Engineer: Here are the two chains we are discussing, each numbered sequentially.
Target, the Peptidase M15A C-terminal domain-containing protein from Prokaryotic dsDNA virus sp.: MTVQYKHFLLSEFDSPDLPGSGAKYMNRDFLNMLDLAADICKLQFIIVEGYRTKKQNYRLSGASNNSHLVGRAVVLECKNANKRYKMIAALLESGFTRIGIGRDQKTIYCDNDNLKPDMIWLY
Binder, a 94-residue minibinder, as it starts: NEFDVRFASRKELLRLIKDVYEERFELMKELRRNSSLKDDPDVNRWLRLYDRIAQFYLRVEEREPTEEDKREFIRVVKELAELSKKLEEALKNQ

A model of the two together, with the target as the first chain:
Amino acid sequence: MTVQYKHFLLSEFDSPDLPGSGAKYMNRDFLNMLDLAADICKLQFIIVEGYRTKKQNYRLSGASNNSHLVGRAVVLECKNANKRYKMIAALLESGFTRIGIGRDQKTIYCDNDNLKPDMIWLY
Amino acid sequence: NEFDVRFASRKELLRLIKDVYEERFELMKELRRNSSLKDDPDVNRWLRLYDRIAQFYLRVEEREPTEEDKREFIRVVKELAELSKKLEEALKNQ
């Protein structure tokens, strides 16, 4: 049975080197939480990074244990302070407890990686 | 082309699908990131066709493609190519 999301096409989460990898490898609970967050805030989420293959992660110099490798993380574009507030509030409301804010003020990171502590940080 | 798809082995078809996907990856990023285009029907259709290309790769990776799978792919690629040309011209004129 094909899972449908209100605010996303699954290919938005693909690793660029592997077509369909978003559909195959993104955690379903993660996607449901993110879809709910987009619905709460009524904003279009622009996916900068979703699932990463090990090859893509190495190319980006990512940590070997980051949550993108297991389909539980996303980097979202966010360049506006008012939108940033609304996005973070919606992410928290939908259940995310791990939120990163880019120091360059261009992105927000979130993950639902159960093995890591609840935190909000700057990166 | 259509003959390449109809007579391709599974492995050759996966390569053809991946080529179509990779060739359009930069356009996909440009279209998704441009908020002024979020409600453009041609852009939304293009993005849905791109998603179908990605899903088709997964299907062919999992099982031998049927003749209907191949016909579907040919139709999607043809429409995607036509829309790509139209949208690239529109973006140049902005």
Which surface does the binder face?

Analyst: Mostly the target's loop from Asp14 to Gly20, with the neighbouring stretch from Leu9 to Glu12 and the helix carrying Lys24. Two binder helices cover it. On helix 2, Lys18 and Tyr21 meet Pro19, Phe25 meets Pro16, and Arg32 reaches Ser11 and Glu12. On helix 3, Asp51 bonds to Ser11, Tyr57 lies on Pro19, and Leu58 and Glu61 meet Lys24. All structures and binding effects here are computational predictions; no experimental measurement informs them.

Engineer: Trial 1 combines F25I, on helix 2, with K38F, in a loop. What happens?

Analyst: In the parent, Phe25 rests on target Pro16, and Lys38 only grazes Gln44. Predicted binding is reduced, so the parent stays. Neither Ile25 nor Phe38 keeps a lasting target contact, and binder Glu61 loses its salt bridge to Lys24. A likely reason is that isoleucine lacks the flat ring that suits a proline, though the pair can't be separated.

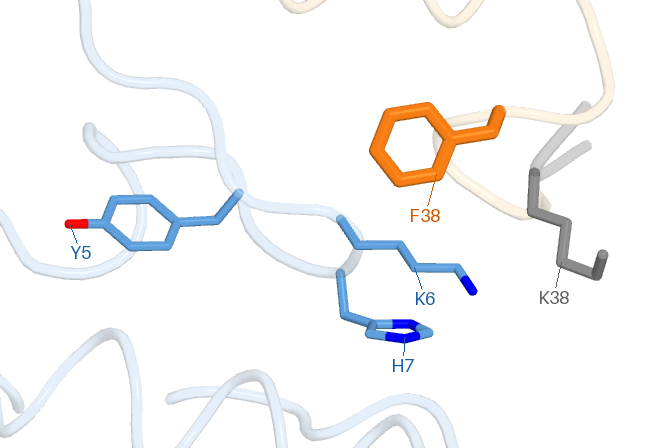
Close-up of K38F, with the old binder laid onto the new pose: old side chain gray, new one orange, and target Tyr5, Lys6 and His7 blue. In every panel, a dashed line is a polar contact in that particular model; the text follows the consensus of the predictions, so the two can differ.

Engineer: Trial 2 puts tyrosines on both helices: K18Y on helix 2 and R48Y on helix 3. Does either matter?

Analyst: Lys18 hydrogen-bonds to the backbone of target Asp17 and lies on Pro19, while Arg48 just brushes Leu9. The pair is predicted to be neutral, and the parent stays. Tyr18 covers Asp17 and Pro19; Tyr48 touches nothing lasting. Probably the aromatic ring makes up on proline for the lost hydrogen bond.

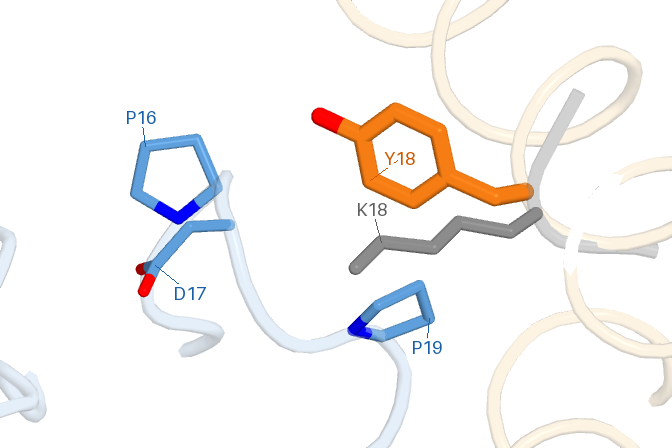
Close-up of K18Y beside target Pro16, Asp17 and Pro19.

Engineer: Trial 3 takes the hydroxyl off a helix 2 residue with Y21F and adds N34S in the loop that follows. Isn't a hydrogen bond at stake?

Analyst: Yes. Tyr21 bonds to target Asp14 and also packs against Asp14 and Pro19. Asn34 has no lasting target contact. The pair is expected to help, and it becomes the new parent, carrying Phe21 and Ser34. Phe21 now covers Pro16 as well as Asp14 and Pro19, while binder Glu22 gains a salt bridge with Arg59. The likely gain is a greasier ring among prolines. Ser34 still touches nothing, but the trial doesn't isolate either change.

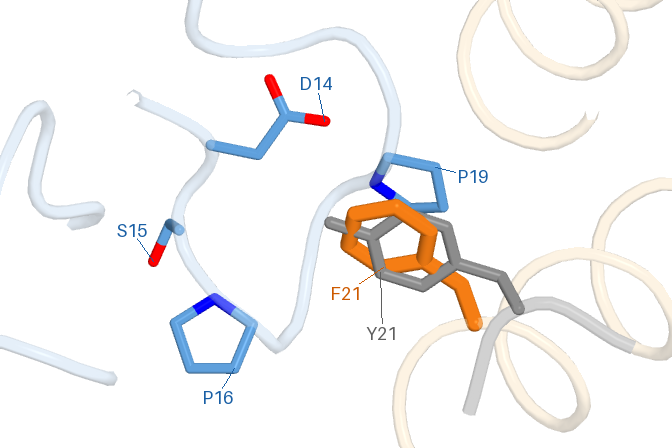
Close-up of Y21F with target Asp14, Ser15, Pro16 and Pro19.

Engineer: Trial 4 restores the tyrosine, F21Y, and adds L58D on helix 3. What does the parent have at 58?

Analyst: Leu58 sits against target Gly20 and the side chain of Lys24. Together the changes are predicted to be deleterious, so the parent stays. Tyr21 regains its bond to Asp14 but loses Pro16, Asp58 only skims Pro19 and Lys24, and the pose shifts, costing Asp51 its bonds to Ser11. Asp58 could in principle attract Lys24, yet no salt bridge appears; the loss of leucine's greasy surface may count for more.

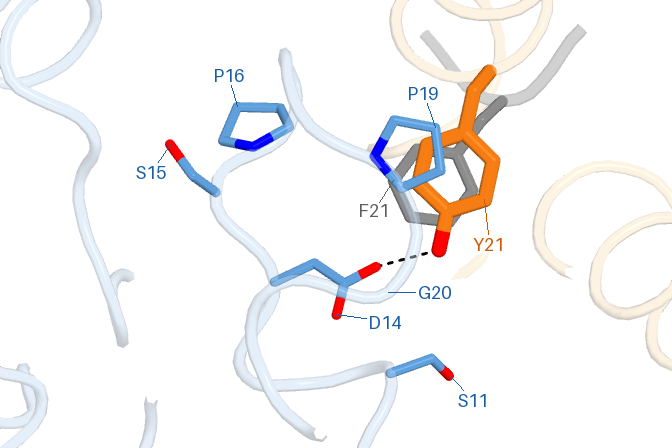
Close-up of F21Y among target Ser11, Asp14, Ser15, Pro16, Pro19 and Gly20.

Engineer: Trial 5 pairs F21Y with its neighbour, E22L. Could a leucine do well near those prolines?

Analyst: The parent's Glu22 lies along target Pro16 and Asp17 and forms a salt bridge with Arg59. With both changes, predicted binding is reduced; the parent is kept. Tyr21 again trades Pro16 for the Asp14 bond, and Leu22 merely grazes Pro16. An uncharged leucine can't pair with Arg59, which probably contributes.

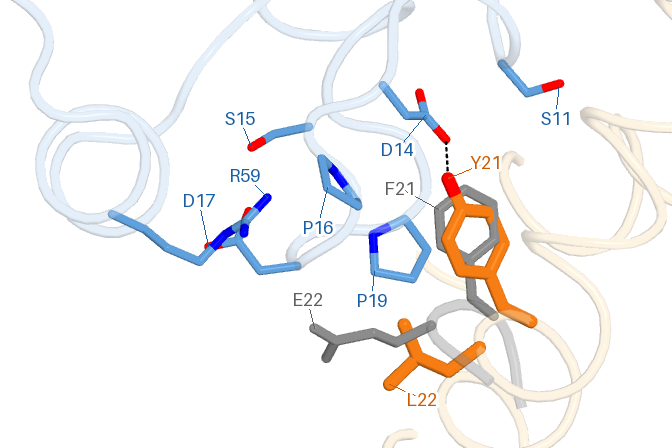
Close-up of F21Y and E22L with target Ser11, Asp14, Ser15, Pro16, Asp17, Pro19 and Arg59.

Engineer: Trial 6 alters two helix 2 lysines: K18D reverses a charge and K29R keeps one. What do they touch?

Analyst: Lys18 lies on target Pro19, and Lys29 hydrogen-bonds to the backbone of Ile47 and Val48. The pair is predicted to be tolerated, with binding unchanged, and the parent remains. Asp18 forms a salt bridge with Lys24, as opposite charges allow, and Arg29 rests on Pro16. Because the binder settles in a different pose, these contacts say little about either position in the parent's arrangement.

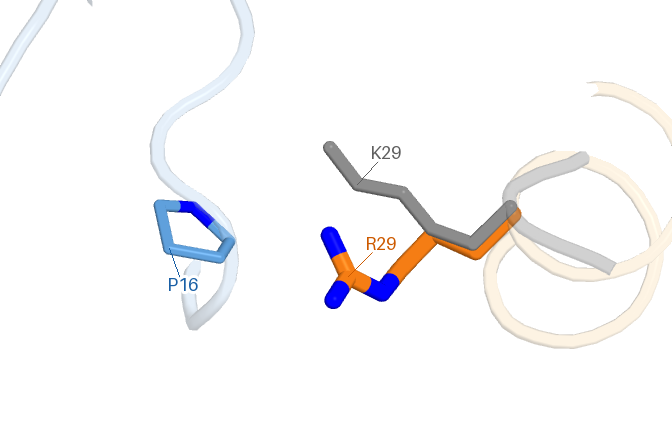
Close-up of K29R with the old binder laid onto the new pose and target Pro16 drawn.

Engineer: Trial 7 replaces two aromatics, with F25M on helix 2 and Y57V on helix 3. Is the bulk needed?

Analyst: Phe25 covers target Pro16, and Tyr57 covers Leu18 and Pro19. The double change is predicted to be strongly damaging, so the parent holds. The model isn't sure how this version docks, so its new contacts can't be read. Losing two rings that face prolines is a plausible cause, but the share of each is unknown.

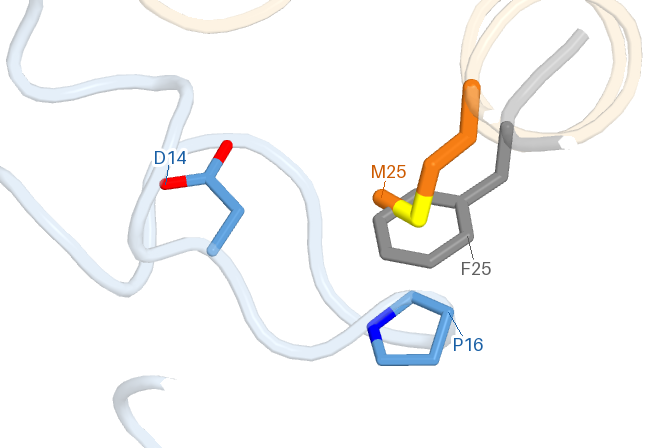
Close-up of F25M near target Asp14 and Pro16.

Engineer: Trial 8 is milder: A54T and E62D, both on helix 3. Where does the alanine sit?

Analyst: Ala54 sits against target Pro19, and Glu62 comes only lightly near Met1. Predicted binding is unchanged, and the parent stays. Thr54 reaches Ser11 as well as Pro19; Asp62 has no lasting contact. Elsewhere, Glu22 loses Arg59 and Tyr57 loses Leu18, which may offset what threonine's extra size adds.

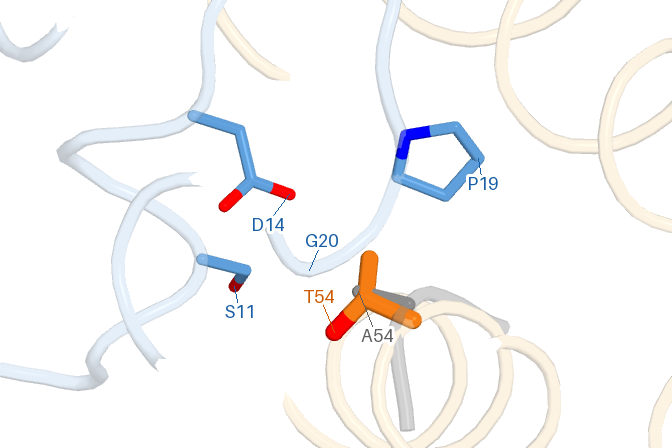
Close-up of A54T with target Ser11, Asp14, Pro19 and Gly20.

Engineer: Trial 9 removes two charges: K29G on helix 2 and E61L on helix 3. Both look engaged in the parent.

Analyst: They are. Lys29 bonds to the backbone of target Ile47 and Val48, and Glu61 pairs with Lys24. This combination is expected to hurt badly; the parent stays. Neither new residue keeps a target contact. Glycine has no side chain to reach the backbone and leucine no charge for Lys24, so both losses may matter.

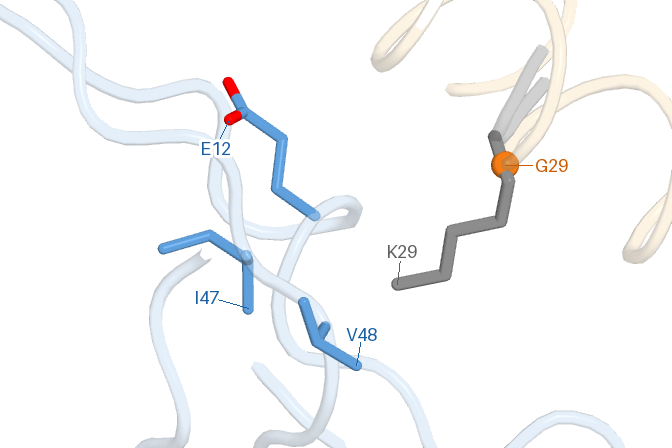
Close-up of K29G beside target Glu12, Ile47 and Val48.

Engineer: Trial 10 tries E23K on helix 2 and Q55M on helix 3. Is there anything to lose?

Analyst: Little: Glu23 has no lasting target contact and Gln55 only skims Thr2. The changes are predicted to be neutral, leaving the parent in place. Lys23 still touches nothing, while Met55 lies on target Ala23. That small greasy contact comes as Glu22 loses its salt bridge to Arg59, perhaps balancing out.

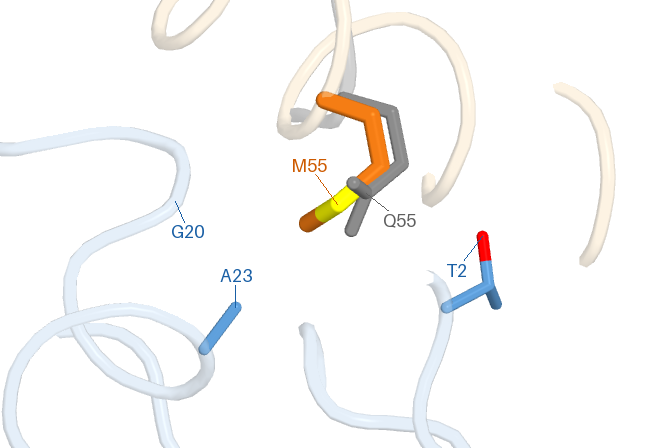
Close-up of Q55M with target Thr2, Gly20 and Ala23.

Engineer: Trial 11 brings F21Y back, now with A54G on helix 3. How does position 54 take the smaller residue?

Analyst: The parent has Phe21 over target Asp14, Pro16 and Pro19, and Ala54 against Pro19. Predicted binding is greatly reduced, so the parent stands. Tyr21 recovers the Asp14 bond without Pro16, Gly54 merely brushes Pro19 and Gly20, and Glu22 loses both Pro16 and Arg59. Glycine offers no side chain and tends to loosen helices, a likely added cost.

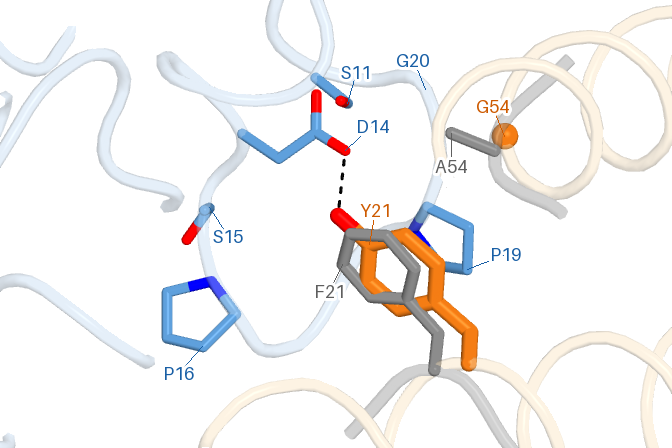
Close-up of F21Y and A54G with target Ser11, Asp14, Ser15, Pro16, Pro19 and Gly20.

Engineer: Trial 12 tests a flexible greasy residue, F21M, along with E61D, one carbon shorter on helix 3. Is either close enough to a substitute?

Analyst: Phe21 covers Asp14, Pro16 and Pro19 on the target, and Glu61 pairs with Lys24. The pair is predicted to be highly deleterious; the parent stays. Met21 keeps only Pro19, and Asp61 no longer reaches Lys24. Methionine is greasy but has no ring, and aspartate is shorter; either could contribute.

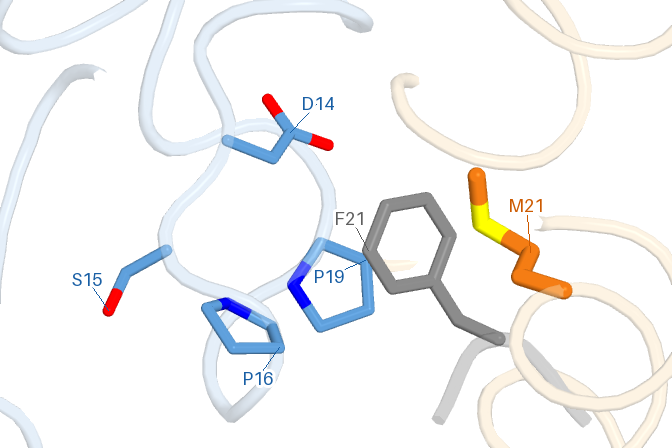
Close-up of F21M with target Asp14, Ser15, Pro16 and Pro19.

Engineer: Trial 13 has R33N on helix 2 and a big step up in size on helix 3, A54R. Is there room?

Analyst: Arg33 lightly touches target Ile46 and Glu77; Ala54 rests on Pro19. The changes are predicted to be tolerated, with no gain, so the parent stays. Arg54 spreads over Ser11, Pro19 and Gly20 and pairs with Asp14, its opposite charge, and Asn33 sits on Ile46. Against that, Arg32 loses its salt bridge to Glu12 and Asp51 loses contacts, a possible reason for the even result.

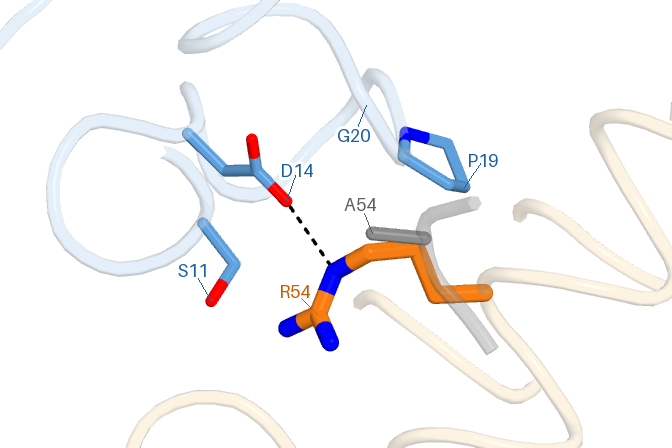
Close-up of A54R with target Ser11, Asp14, Pro19 and Gly20.

Engineer: Trial 14 combines R33Y on helix 2 with E61Q on helix 3. Could a tyrosine find more at 33?

Analyst: The parent's Arg33 only grazes Ile46 and Glu77, and Glu61 holds Lys24 by charge. Predicted binding is unchanged, and the parent remains. Tyr33 does find more: it bonds to target Glu12 and the backbone of Ile47, and packs on Glu12, Gln44 and Ile46. Gln61, uncharged, only skims Lys24, and Asp51 loses its bonds to Ser11, so gains and losses may cancel.

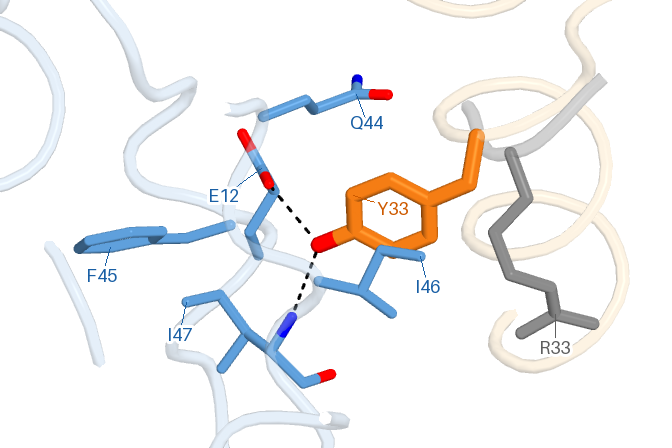
Close-up of R33Y, the old binder laid onto the new pose, with target Glu12, Gln44, Phe45, Ile46 and Ile47.

Engineer: Trial 15 makes two small helix 3 changes, D51N and A54S. What are they starting from?

Analyst: Asp51 packs on target Leu9 and Ser11 and bonds to Ser11's side chain and backbone. Ala54 lies on Pro19. The pair is predicted to be advantageous and becomes the new parent, adding Asn51 and Ser54 to Phe21 and Ser34. Asn51 keeps every contact Asp51 had. Ser54 now packs on Ser11 and bonds to Asp14 and the backbone of Gly20. Serine's small hydroxyl is the likelier source of the gain, though the trial doesn't separate the two.

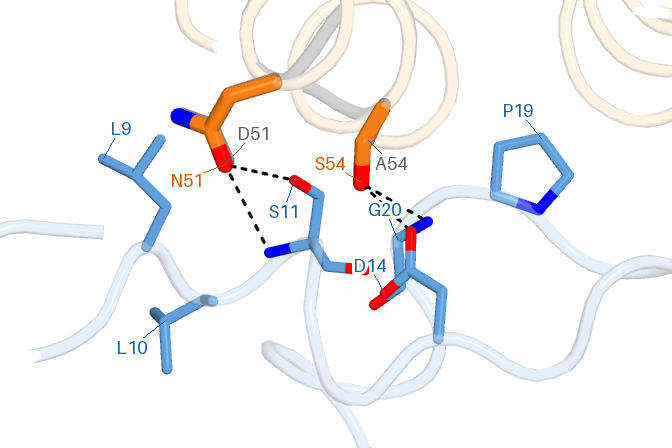
Close-up of D51N and A54S with target Leu9, Leu10, Ser11, Asp14, Pro19 and Gly20.

Engineer: Trial 16 changes L16F on helix 2 and S35E in a loop. Do these reach the target at all?

Analyst: Neither Leu16 nor Ser35 has a lasting target contact. Predicted binding is unchanged, and the parent stays. Phe16 and Glu35 don't reach the target either, which fits the flat result.

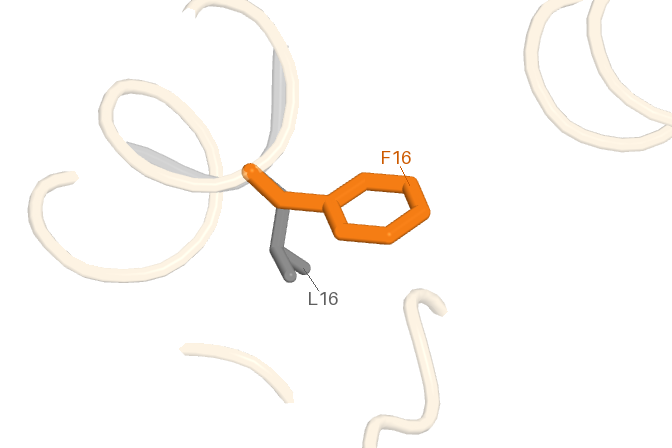
Close-up of L16F, with no target residue close enough to be drawn.

Engineer: Trial 17 trims two side chains: R33T on helix 2 and L47A on helix 3. What do they hold?

Analyst: Arg33 lies along target Glu77, and Leu47 lightly touches Leu9. Together the cuts are predicted to be severely damaging, and the parent stays. Thr33 and Ala47 make only slight contacts, and Glu22 loses Pro16. These modest differences don't explain so large a drop. Lost greasy bulk at 47 may matter, but that is a guess.

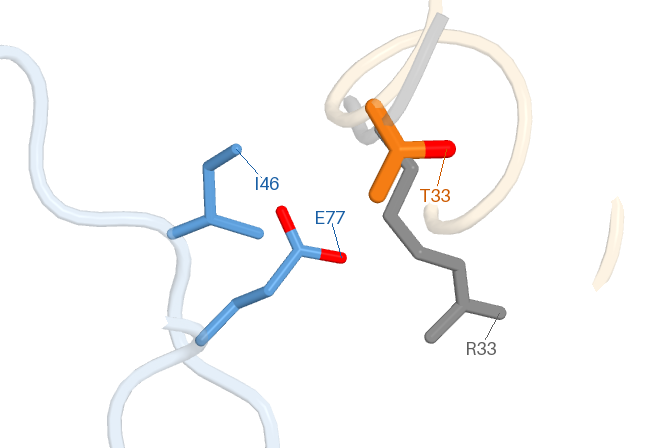
Close-up of R33T with target Ile46 and Glu77.

Engineer: So which design finishes best?

Analyst: The parent from trial 15, with Y21F, N34S, D51N and A54S. Its predicted binding is far better than the starting design's, and the model is confident of its interface.
Final binder: NEFDVRFASRKELLRLIKDVFEERFELMKELRRSSSLKDDPDVNRWLRLYNRISQFYLRVEEREPTEEDKREFIRVVKELAELSKKLEEALKNQ

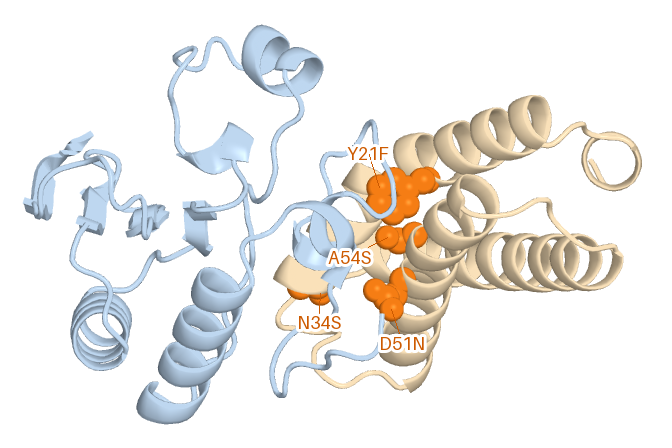
The whole final complex, target pale blue and binder pale orange, with the side chains that differ from the start as orange spheres.

Engineer: What, then, does this target want from a binder?

Analyst: The predictions favor aromatic rings over its proline-rich loop. Position 21 is the clearest case: phenylalanine covers Pro16 and Pro19, and every pair that put tyrosine or methionine there lost ground, even when tyrosine regained its bond to Asp14. Keep Phe25 and Tyr57 too, though their replacements were tested only in pairs.

At 54, the predictions favor a small hydroxyl: serine came with a gain, threonine and arginine were tolerated, and glycine appeared in a heavy loss. Position 51 should keep bonding to Ser11, which asparagine and aspartate both do. Leucine at 58 suits Gly20 and Lys24.

Charges are best matched around the edge: Glu22 to Arg59, Arg32 to Glu12, and Glu61 to Lys24. Arg32 was never varied, and glutamine at 61 was tolerated alongside Tyr33, so that last pairing is helpful rather than proven essential. A long basic residue at 29 looks safer than glycine.

Positions 18 and 33 are more forgiving, though R33T fell sharply alongside L47A, so leave Leu47 alone. Above all, avoid trading ring-on-proline contact for one extra hydrogen bond, and avoid glycine in the contacting helices.